# Fitting a minibinder to a DUF4332 protein

The starting design is a 92-residue minibinder that lays its strands and tail against a DUF4332 domain-containing protein from Euryarchaeota. All structures and binding effects here come from computation, not measurement.

Target: MVENYHIDLKKFPLEKFKGEIWDSNPLPSRKMLKDHLDERFKILKENKVDNLQDLASLLKNPKKAREFAEKSGLPEDYLLILRREVNSYTPNPVNLDKFPGVEEGTLIELKSAGIKNSLHLFKRVKTLDDREKLANELGIDEGDLLELTKLTDLVRIKWVGPVFARIFLDSETDTSQKVSEADAKTFYQKLVDINSKKHYTKSKFTLSNVELCVKIAGMVPKVIEY

Starting design: YLELRAIFGDLEITIIIDTLDNGDSVLNVYSDNNDDDTSKAKSVFFDADDSDQSRVRAFARLLSSLASRAAALRVVDAITKEYGDASFLRQQ

The two are predicted to dock like this:
């Protein structure tokens, strides 16, 4: 567990999480999360779940989810899906070679130092001094390292993978703090314009997707100095 | 949606293919085990016109037919290397 890479789940109330499910238009495989939402979340609360950390711990693996299903009477398939939803708030680190448009020589030098994914890089790039020292140590361009630092910052947001992080970077809404402060409609229109010219993705992402990214970016710890 | 599961001792691999209202698809591969609190999810996006939907289903069938944990992990690695997380859509 790396301090401050992810949202602090202890600070995410269960009632807020319930509200986000209620307001969602989920993927077909996630639609059952809305079924009996009040009743099921009452049972969670009665079992001392007060925040997303409590829920993540309760459902920490499939065996624990099945054990809780038996104890609570909640359906096993519901709890397995709920577990996936909770886990989506702490996205896995992204391999640095998955970011479109990153200078290859920089990736080679970082890899030689054992820095292969966004979590590895996050630990080394928090301050201006950290980045200057790392760039000098590895003989890489400070601008190229700053670009990867921003991409690493962006993929901490649950909705943002390596391709969307690149689109965000090109839009100049290029840090988790800037995303959290963005006007979603203006930001959406700029992302669509960039992708229409650069063709990073065939996805027909929506204003609603961007609104969710702006909202959740506000909870990502702002620990990278720019 | 399509859901496939493969269990190799304490390792569970779940493949889910969601088809969005616009016809695009999202493939999610989850790998879990009882000694690991960290969720491992990989997501791949395919548009409606992309012939890769057949390949996505072929990967799901291949994974579900494997008899060994080592072979299953190699397939998951191959999927993540070839397709990677290009886009992660959670809602329509």
């Amino acid at each position: 567990m790396v301090e401050n890479y992810h949202i602090d789940l202890k600070k995410f109330p269960l009632e807020k999480f319930k509200g986000e499910i209620w307001d969602s238009n989920p993927l077909p495989s996630r639609k059952m999360l809305k079924d009996h939402l009040d009743e099921r979340f009452k049972i969670l609360k009665e079992n001392k779940v007060d925040n997303l950390q409590d829920l993540a711990s309760l459902l920490k693996n499939p065996k624990k989810a099945r054990e809780f299903a038996e104890k609570s009477g909640l359906p096993e398939d519901y709890l397995l899906i709920l577990r996936r939803e909770v886990n989506s708030y702490t996205p896995n680190p992204v391999n640095l070679d998955k970011f479109p448009g990153v200078e290859e020589g920089t990736l080679i030098e970082l890899k030689s130092a054992g820095i292969k994914n966004s979590l590895h890089l996050f630990k080394r790039v928090k301050t201006l001094d950290d980045r200057e020292k790392l760039a000098n140590e590895l003989g890489i361009d400070e601008g190229d390292l700053l670009e990867l630092t921003k991409l690493t910052d962006l993929v901490r947001i649950k909705w943002v993978g390596p391709v969307f992080a690149r689109i965000f970077l090109d839009s100049e809404t290029d840090t988790s703090q800037k995303v959290s402060e963005a006007d979603a409609k203006t930001f959406y229109q700029k992302l669509v314009d960039i992708n229409s010219k650069k063709h990073y993705t065939k996805s027909k992402f929506t204003l609603s997707n961007v609104e969710l990214c702006v909202k959740i970016a506000g909870m990502v710890p702002k620990v990278i100095e720019y | 949606y399509l859901e496939l599961r493969a269990i190799f001792g304490d390792l569970e691999i779940t493949i889910i293919i969601d088809t969005l209202d616009n016809g695009d698809s999202v493939l999610n591969v989850y790998s879990d085990n009882n000694d690991d609190d960290t969720s491992k999810a990989k997501s791949v996006f395919f548009d409606a016109d992309d012939s890769d939907q057949s390949r996505v289903r072929a990967f799901a069938r291949l994974l579900s037919s494997l008899a060994s944990r080592a072979a299953a992990l190699r397939v998951v690695d191959a999927i993540t290397k070839e397709y990677g997380d290009a886009s992660f859509l959670r809602q329509q």

The binder's strands meet a positively charged surface, where its Glu12, Asp24 and Asp32 form salt bridges with target Arg66, Lys204 and Arg83, respectively. Its tail runs past target Trp159. Below, residues belong to the binder unless marked as the target's.

## The strands and neighboring loops

Does predicted binding rise after mutating Asn34 to Arg? No, it stays flat, and the mutation is not kept. This loop position gives up a backbone hydrogen bond to target Asn61 and packing on target Lys63, and puts a positive charge near target Arg66. The interface seems to tolerate that.

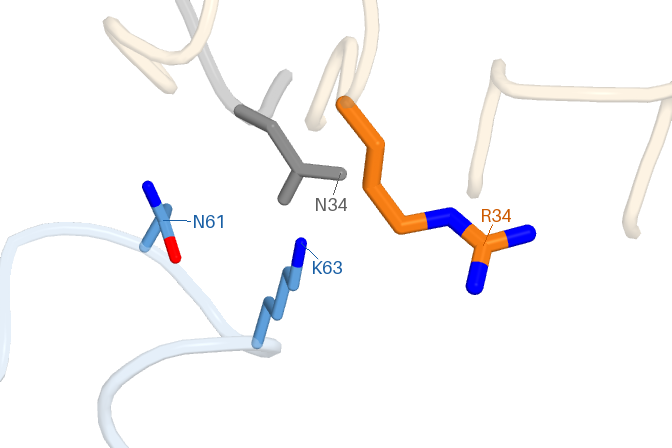
Asn34 to Arg, with the old side chain in gray, the new in orange, and target Asn61 and Lys63 in blue. Throughout, dashed lines are the polar contacts of just the one model drawn; the text goes by what most predictions agree on, which may be fewer bonds.

Should you prioritize Asp32 to Gly with Ala41 to Asn? No, predicted binding falls sharply. Asp32 had rested on target Pro62 and paired with target Arg83, while Ala41 only grazed target Asn92. The mutant cannot be placed reliably. Losing the salt bridge or loosening a strand with glycine could be responsible, but neither mutation is tested alone.

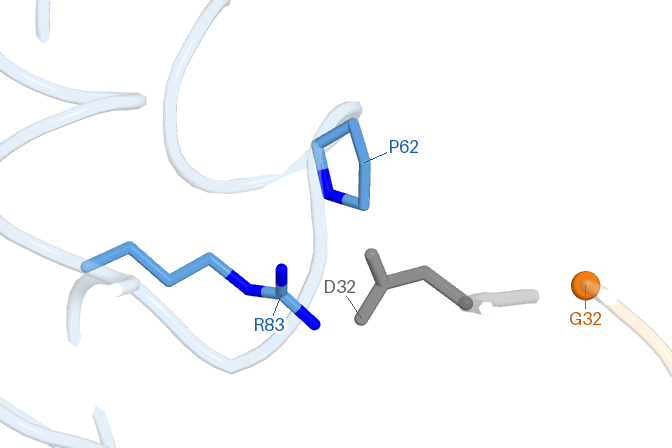
Asp32 to Gly, with target Pro62 and Arg83.

Is predicted binding increased, decreased or unchanged by Asp18 to Gly with Asp85 to Thr? Greatly decreased. Glycine loses Asp18's hydrogen bonds to target Ser29 and its packing along target Leu27 to Ser29. Thr85 only brushes target Pro162, where Asp85 had packed. The binder shifts, suggesting that at least one of these aspartates anchors it.

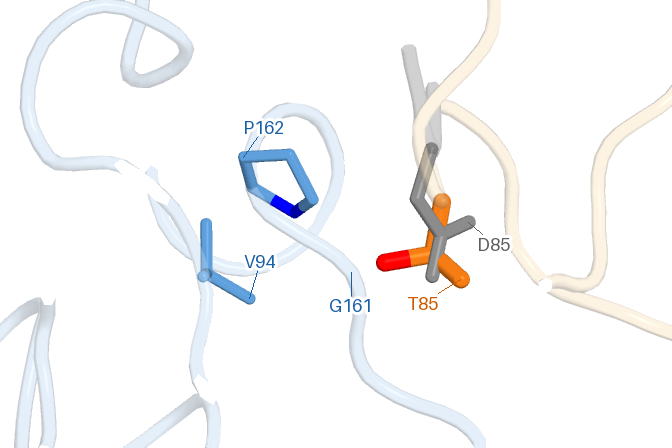
Asp85 to Thr, with target Val94, Gly161 and Pro162.

What is your verdict on Glu12 to Trp with Gln92 to Tyr: tighter, looser or the same? Much looser, by prediction. Glu12's salt bridge to target Arg66 disappears, as do Gln92's hydrogen bonds to the backbone of target Asn25 and Pro26. The binder moves, and neither aromatic ring finds a lasting partner.

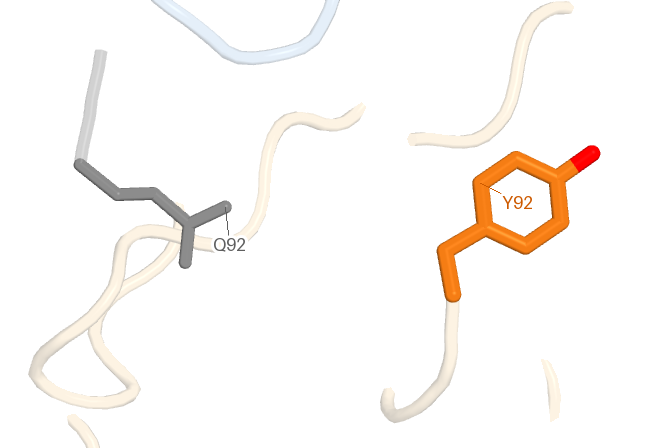
Gln92 to Tyr, with the old binder laid onto the new pose.

## The tail and the face of the sheet

Say we engineer Leu89 to Ile: gain, loss or no real change? A predicted gain, making this the best design so far. Leu89 skimmed the target around Trp159 and Ser203, and Ile89 makes no consistent contact, so local packing does not explain it. The benefit may be indirect: Asp37 and Ser39 gain hydrogen bonds to target Asn61 and Asn87, though Gln92 loses its own.

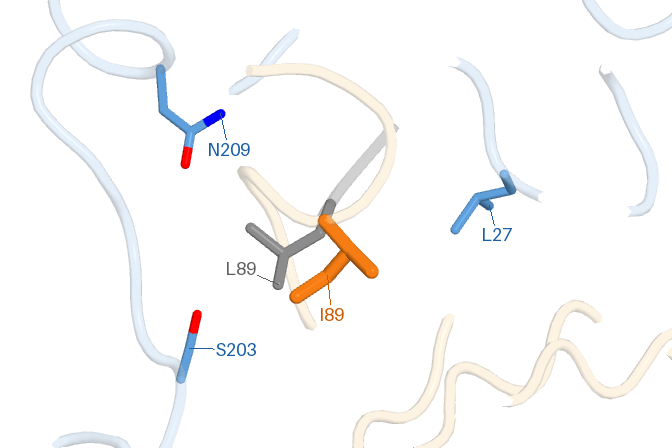
Leu89 to Ile, with target Leu27, Ser203 and Asn209.

Building on Ile89, is binding better after Tyr30 to Gln with Ser87 to Leu? No, it is predicted to be worse. Gln30 lacks the tyrosine's hydrogen bond to target Arg30 and its packing on target Arg84. Leu87 trades a hydrogen bond to the backbone of target Gly161 for packing on target Phe164. Either change could be costly.

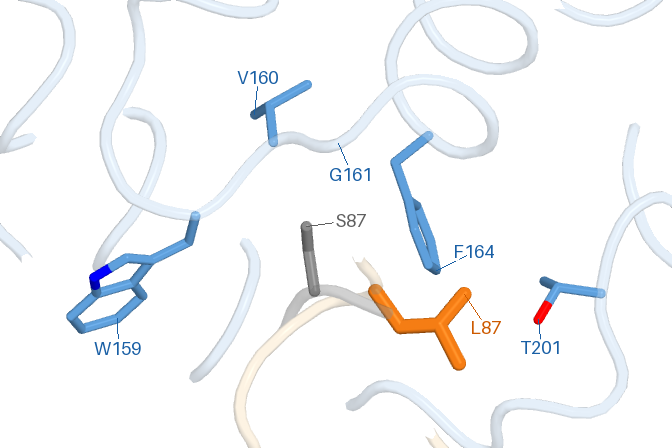
Ser87 to Leu, with target Trp159, Gly161 and Phe164.

Does modelled binding rise after Ile16 to Gln with Ser39 to Gln? No, it holds about level, and neither is kept. Gln16 settles onto target Ser29, which isoleucine only grazed. Gln39 preserves the hydrogen bonds to target Asn87 and Asn92 and adds packing on the former. Extra contacts need not mean a better design.

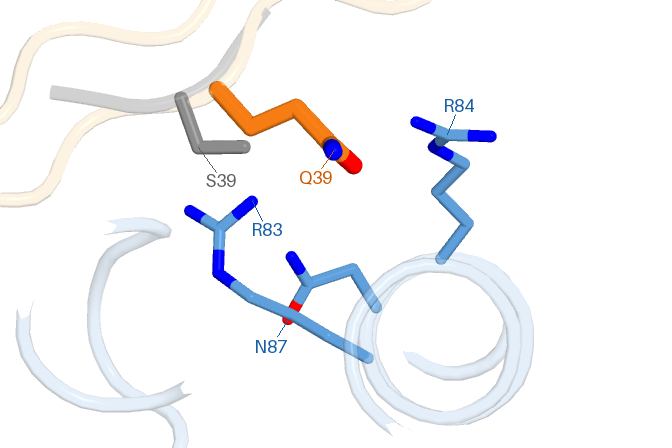
Ser39 to Gln, with target Arg83, Arg84 and Asn87.

Does Glu12 to Asp with Phe88 to Ile deserve priority? No, expected binding drops steeply. The shorter Asp12 keeps the charge but no longer reaches target Arg66 or Pro62. Ile88 still meets target Trp159 and Phe164, but loses the ring's contacts with target Phe205, Asn209 and Cys213. Reach may matter at either site.

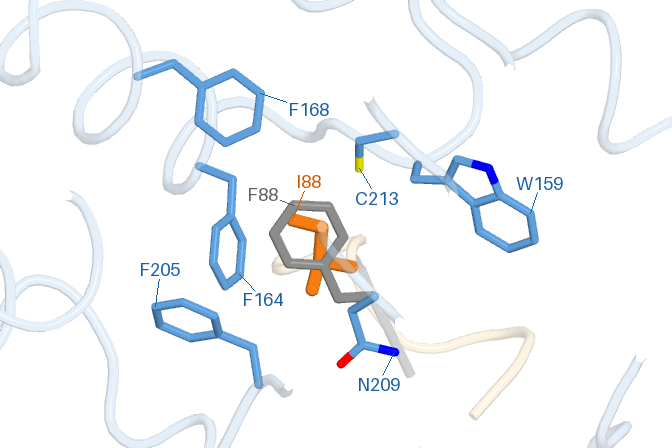
Phe88 to Ile, with target Trp159, Phe164, Phe205, Asn209 and Cys213.

How would you classify binding after Lys40 to Asp: increased, decreased or unchanged? Essentially unchanged in the prediction, so Lys40 stays. Aspartate hydrogen-bonds to target Asn92, which lysine hardly reached, but Ala41 loses its bond to that residue and Ser39 its bond to target Asn87. These changes may cancel.

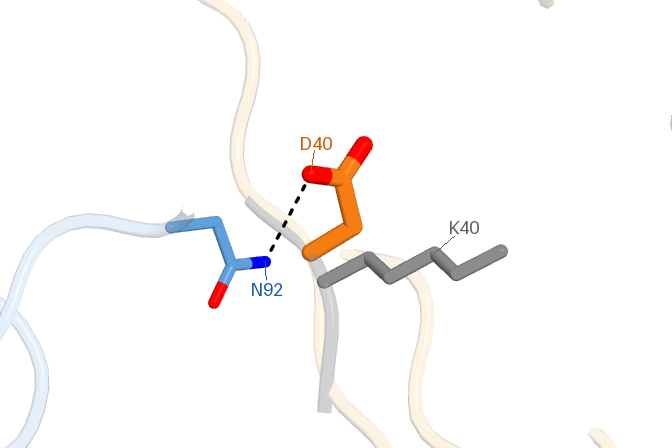
Lys40 to Asp, with target Asn92.

Tighter, looser or the same after Asp37 to Gly? Computed binding is about the same, and the mutant is set aside. Glycine gives up a salt bridge to target Lys60 and a hydrogen bond to target Asn61, which suggests that they contribute little overall.

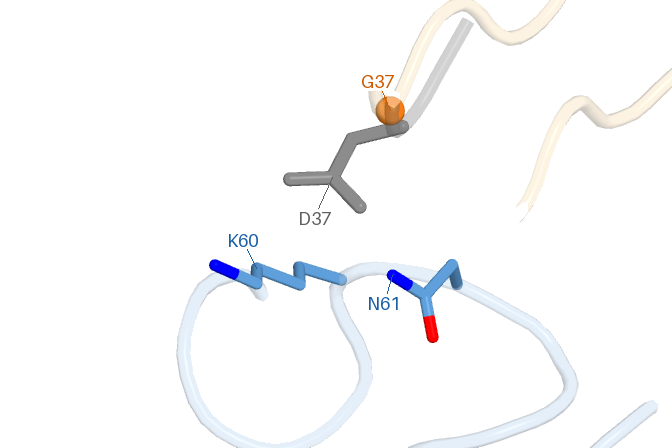
Asp37 to Gly, with target Lys60 and Asn61.

Suppose we introduce Tyr30 to Asp with Asn33 to Trp: gain, loss or no real change? A large predicted loss. Asp30 forms salt bridges with target Arg83 and Arg84, but the hydrogen bond to target Arg30 goes, Asp32 loses its salt bridge, and the binder shifts. Trp33 finds no regular partner, where Asn33 had brushed target Asn61. The new acid may compete with Asp32.

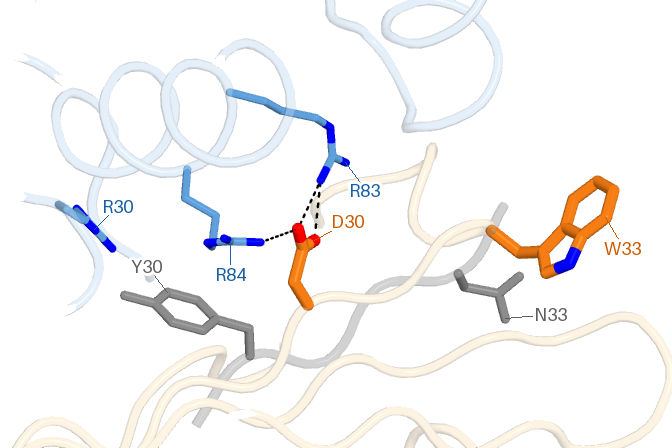
Tyr30 to Asp and Asn33 to Trp, with target Arg30, Arg83 and Arg84.

Is binding better after Asp37 to Gly with Arg90 to Gln, or not? Better, the prediction says, and both join Ile89 in the best design so far. Gly37 again sheds its polar contacts, while Gln90 lies against target Trp159 as arginine did. Nearby, Asp85 gains a hydrogen bond to the backbone of target Val163. Since Gly37 alone changed little, Gln90 appears to help, by itself or in combination, perhaps by removing a positive charge near target Lys158.

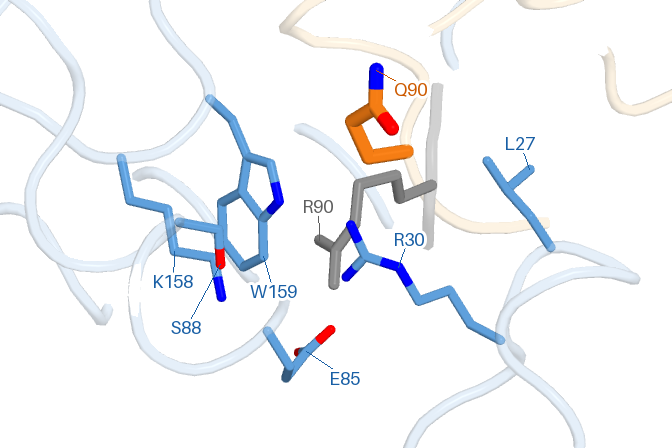
Arg90 to Gln, with target Arg30, Glu85, Lys158 and Trp159.

## Opposite the target's arginines and lysines

From this new design, does predicted binding rise after Thr14 to Asp? No, it falls. Threonine packed against target Arg84, whereas aspartate scarcely meets it and forms no salt bridge. An opposite charge nearby seems a poor substitute for that fit.

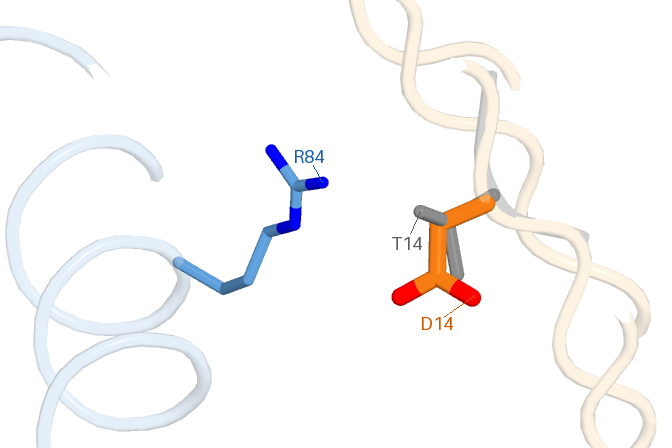
Thr14 to Asp, with target Arg84.

Should Asp24 to Tyr be high on your list to make? No, modelled binding falls a long way. Tyrosine leans on target Lys204 but cannot replace aspartate's salt bridge, suggesting that charge matters here. Asn34 also loses contacts along target Asn61 to Lys63.

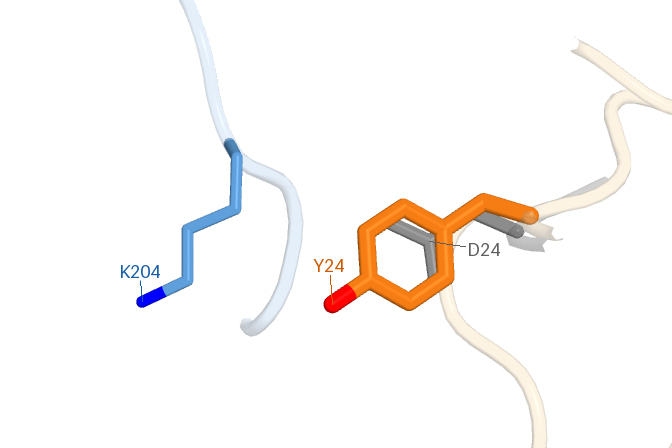
Asp24 to Tyr, with target Lys204.

Does Tyr30 to Gln on its own leave binding increased, decreased or unchanged? Strongly decreased, as computed. Glutamine still packs against target Arg84 but loses the hydrogen bond to target Arg30, and the same Asn34 contacts vanish. Tyrosine's rigid ring probably places its hydroxyl where neither glutamine nor aspartate can reach.

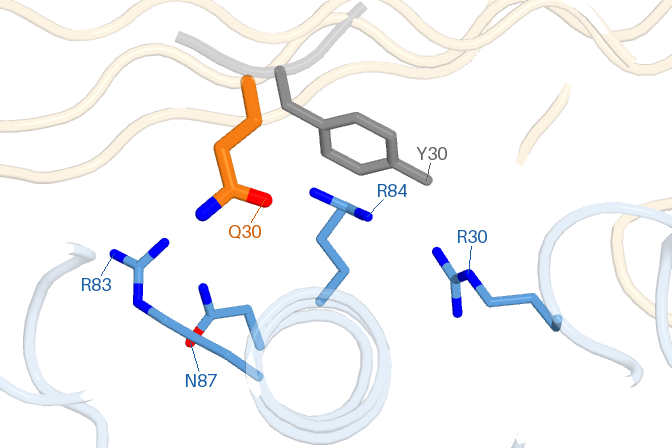
Tyr30 to Gln, with target Arg30, Arg83, Arg84 and Asn87.

## The binder's helix and chain ends

What is the verdict on Arg55 to Lys with Ser64 to Val: tighter, looser or the same? Predicted binding is looser. Both sit in the first helix, with no consistent target contact before or after. Asn34's contacts slip again, but nothing at the mutated sites explains the result.

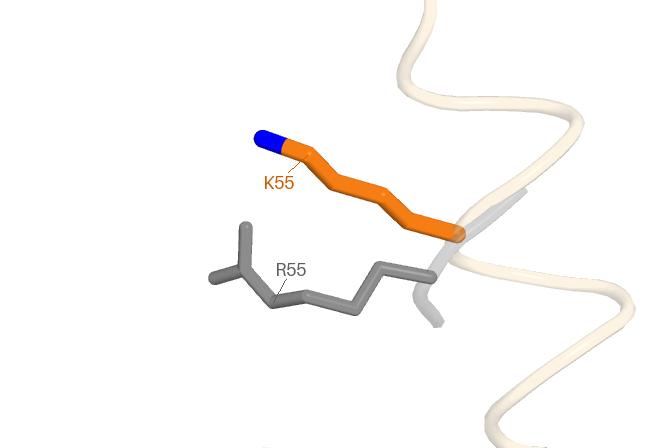
A close-up of Arg55 to Lys.

Say we build in Lys40 to Leu with Phe88 to Ala: gain, loss or no real change? A predicted loss. Position 40 only grazes target Asn92 either way. Phe88 had nestled among target Trp159, Phe164, Phe168, Phe205 and their neighbors, and alanine retains only the tryptophan contact. Ile89 takes over some of that packing, possibly softening the loss.

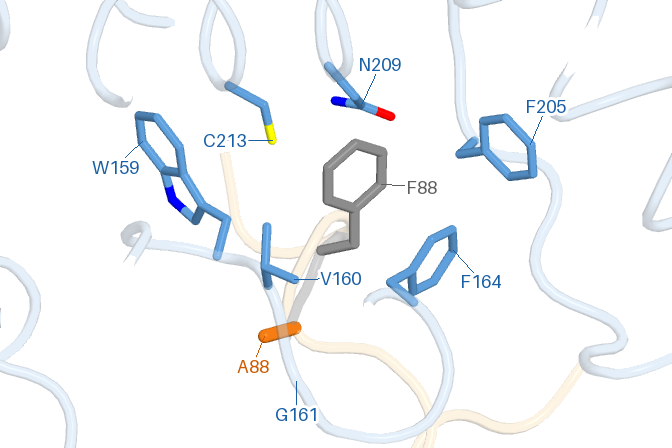
Phe88 to Ala, with target Trp159, Phe164, Phe205, Asn209 and Cys213.

Is binding better after Tyr1 to Phe with Asp49 to Ser? No, it is expected to be worse. Phe1 rests on target Pro28 and Ser29 just as tyrosine did, and loop position 49 has no lasting target contact in either form. Asn34 loses contacts once more, but the cause of the decline is unclear.

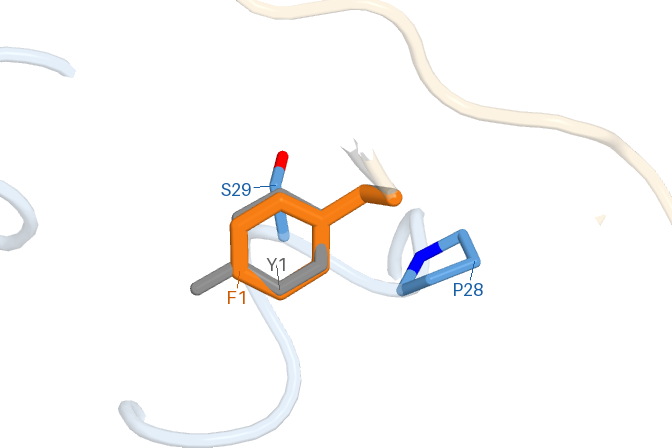
Tyr1 to Phe, with target Pro28 and Ser29.

## The whole interface

The best design overall carries Asp37 to Gly, Leu89 to Ile and Arg90 to Gln. It is predicted to bind far better than the start, with a confidently modelled interface.

Final design: YLELRAIFGDLEITIIIDTLDNGDSVLNVYSDNNDDGTSKAKSVFFDADDSDQSRVRAFARLLSSLASRAAALRVVDAITKEYGDASFIQQQ

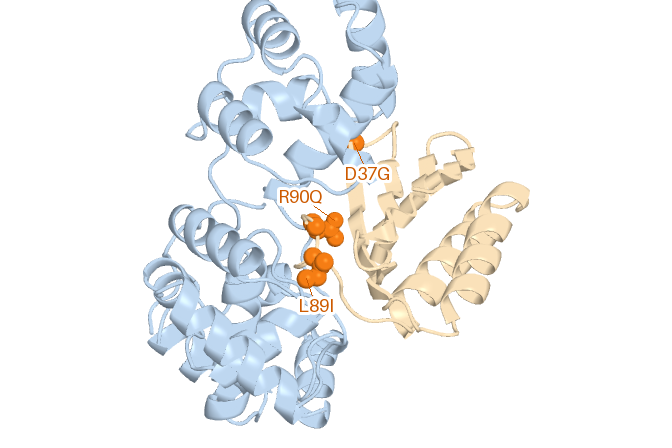
The final complex, with the target in pale blue, the binder in pale orange and the changed side chains as orange spheres.

The predictions favor a sheet whose acids reach specific positive partners: Asp24 for target Lys204 and, judging from paired mutations, Glu12 for target Arg66 and Asp32 for target Arg83. They favor tyrosine at position 30, bonding to target Arg30, and threonine at position 14, packing on target Arg84. Asp18 appears to secure the target loop leading into Ser29.

In the tail, they favor isoleucine at 89 and neutral glutamine at 90, the latter tested alongside Gly37. A large aromatic residue at 88 seems suited to the hydrophobic pocket around target Trp159, Phe164 and Phe205, though that evidence also comes from paired mutations.

Positions 16, 34, 37, 39 and 40 tolerate the substitutions tried. The predictions argue against shortening or removing the anchoring acids, shrinking Tyr30 or Phe88, and adding a negative charge merely because a target arginine is close.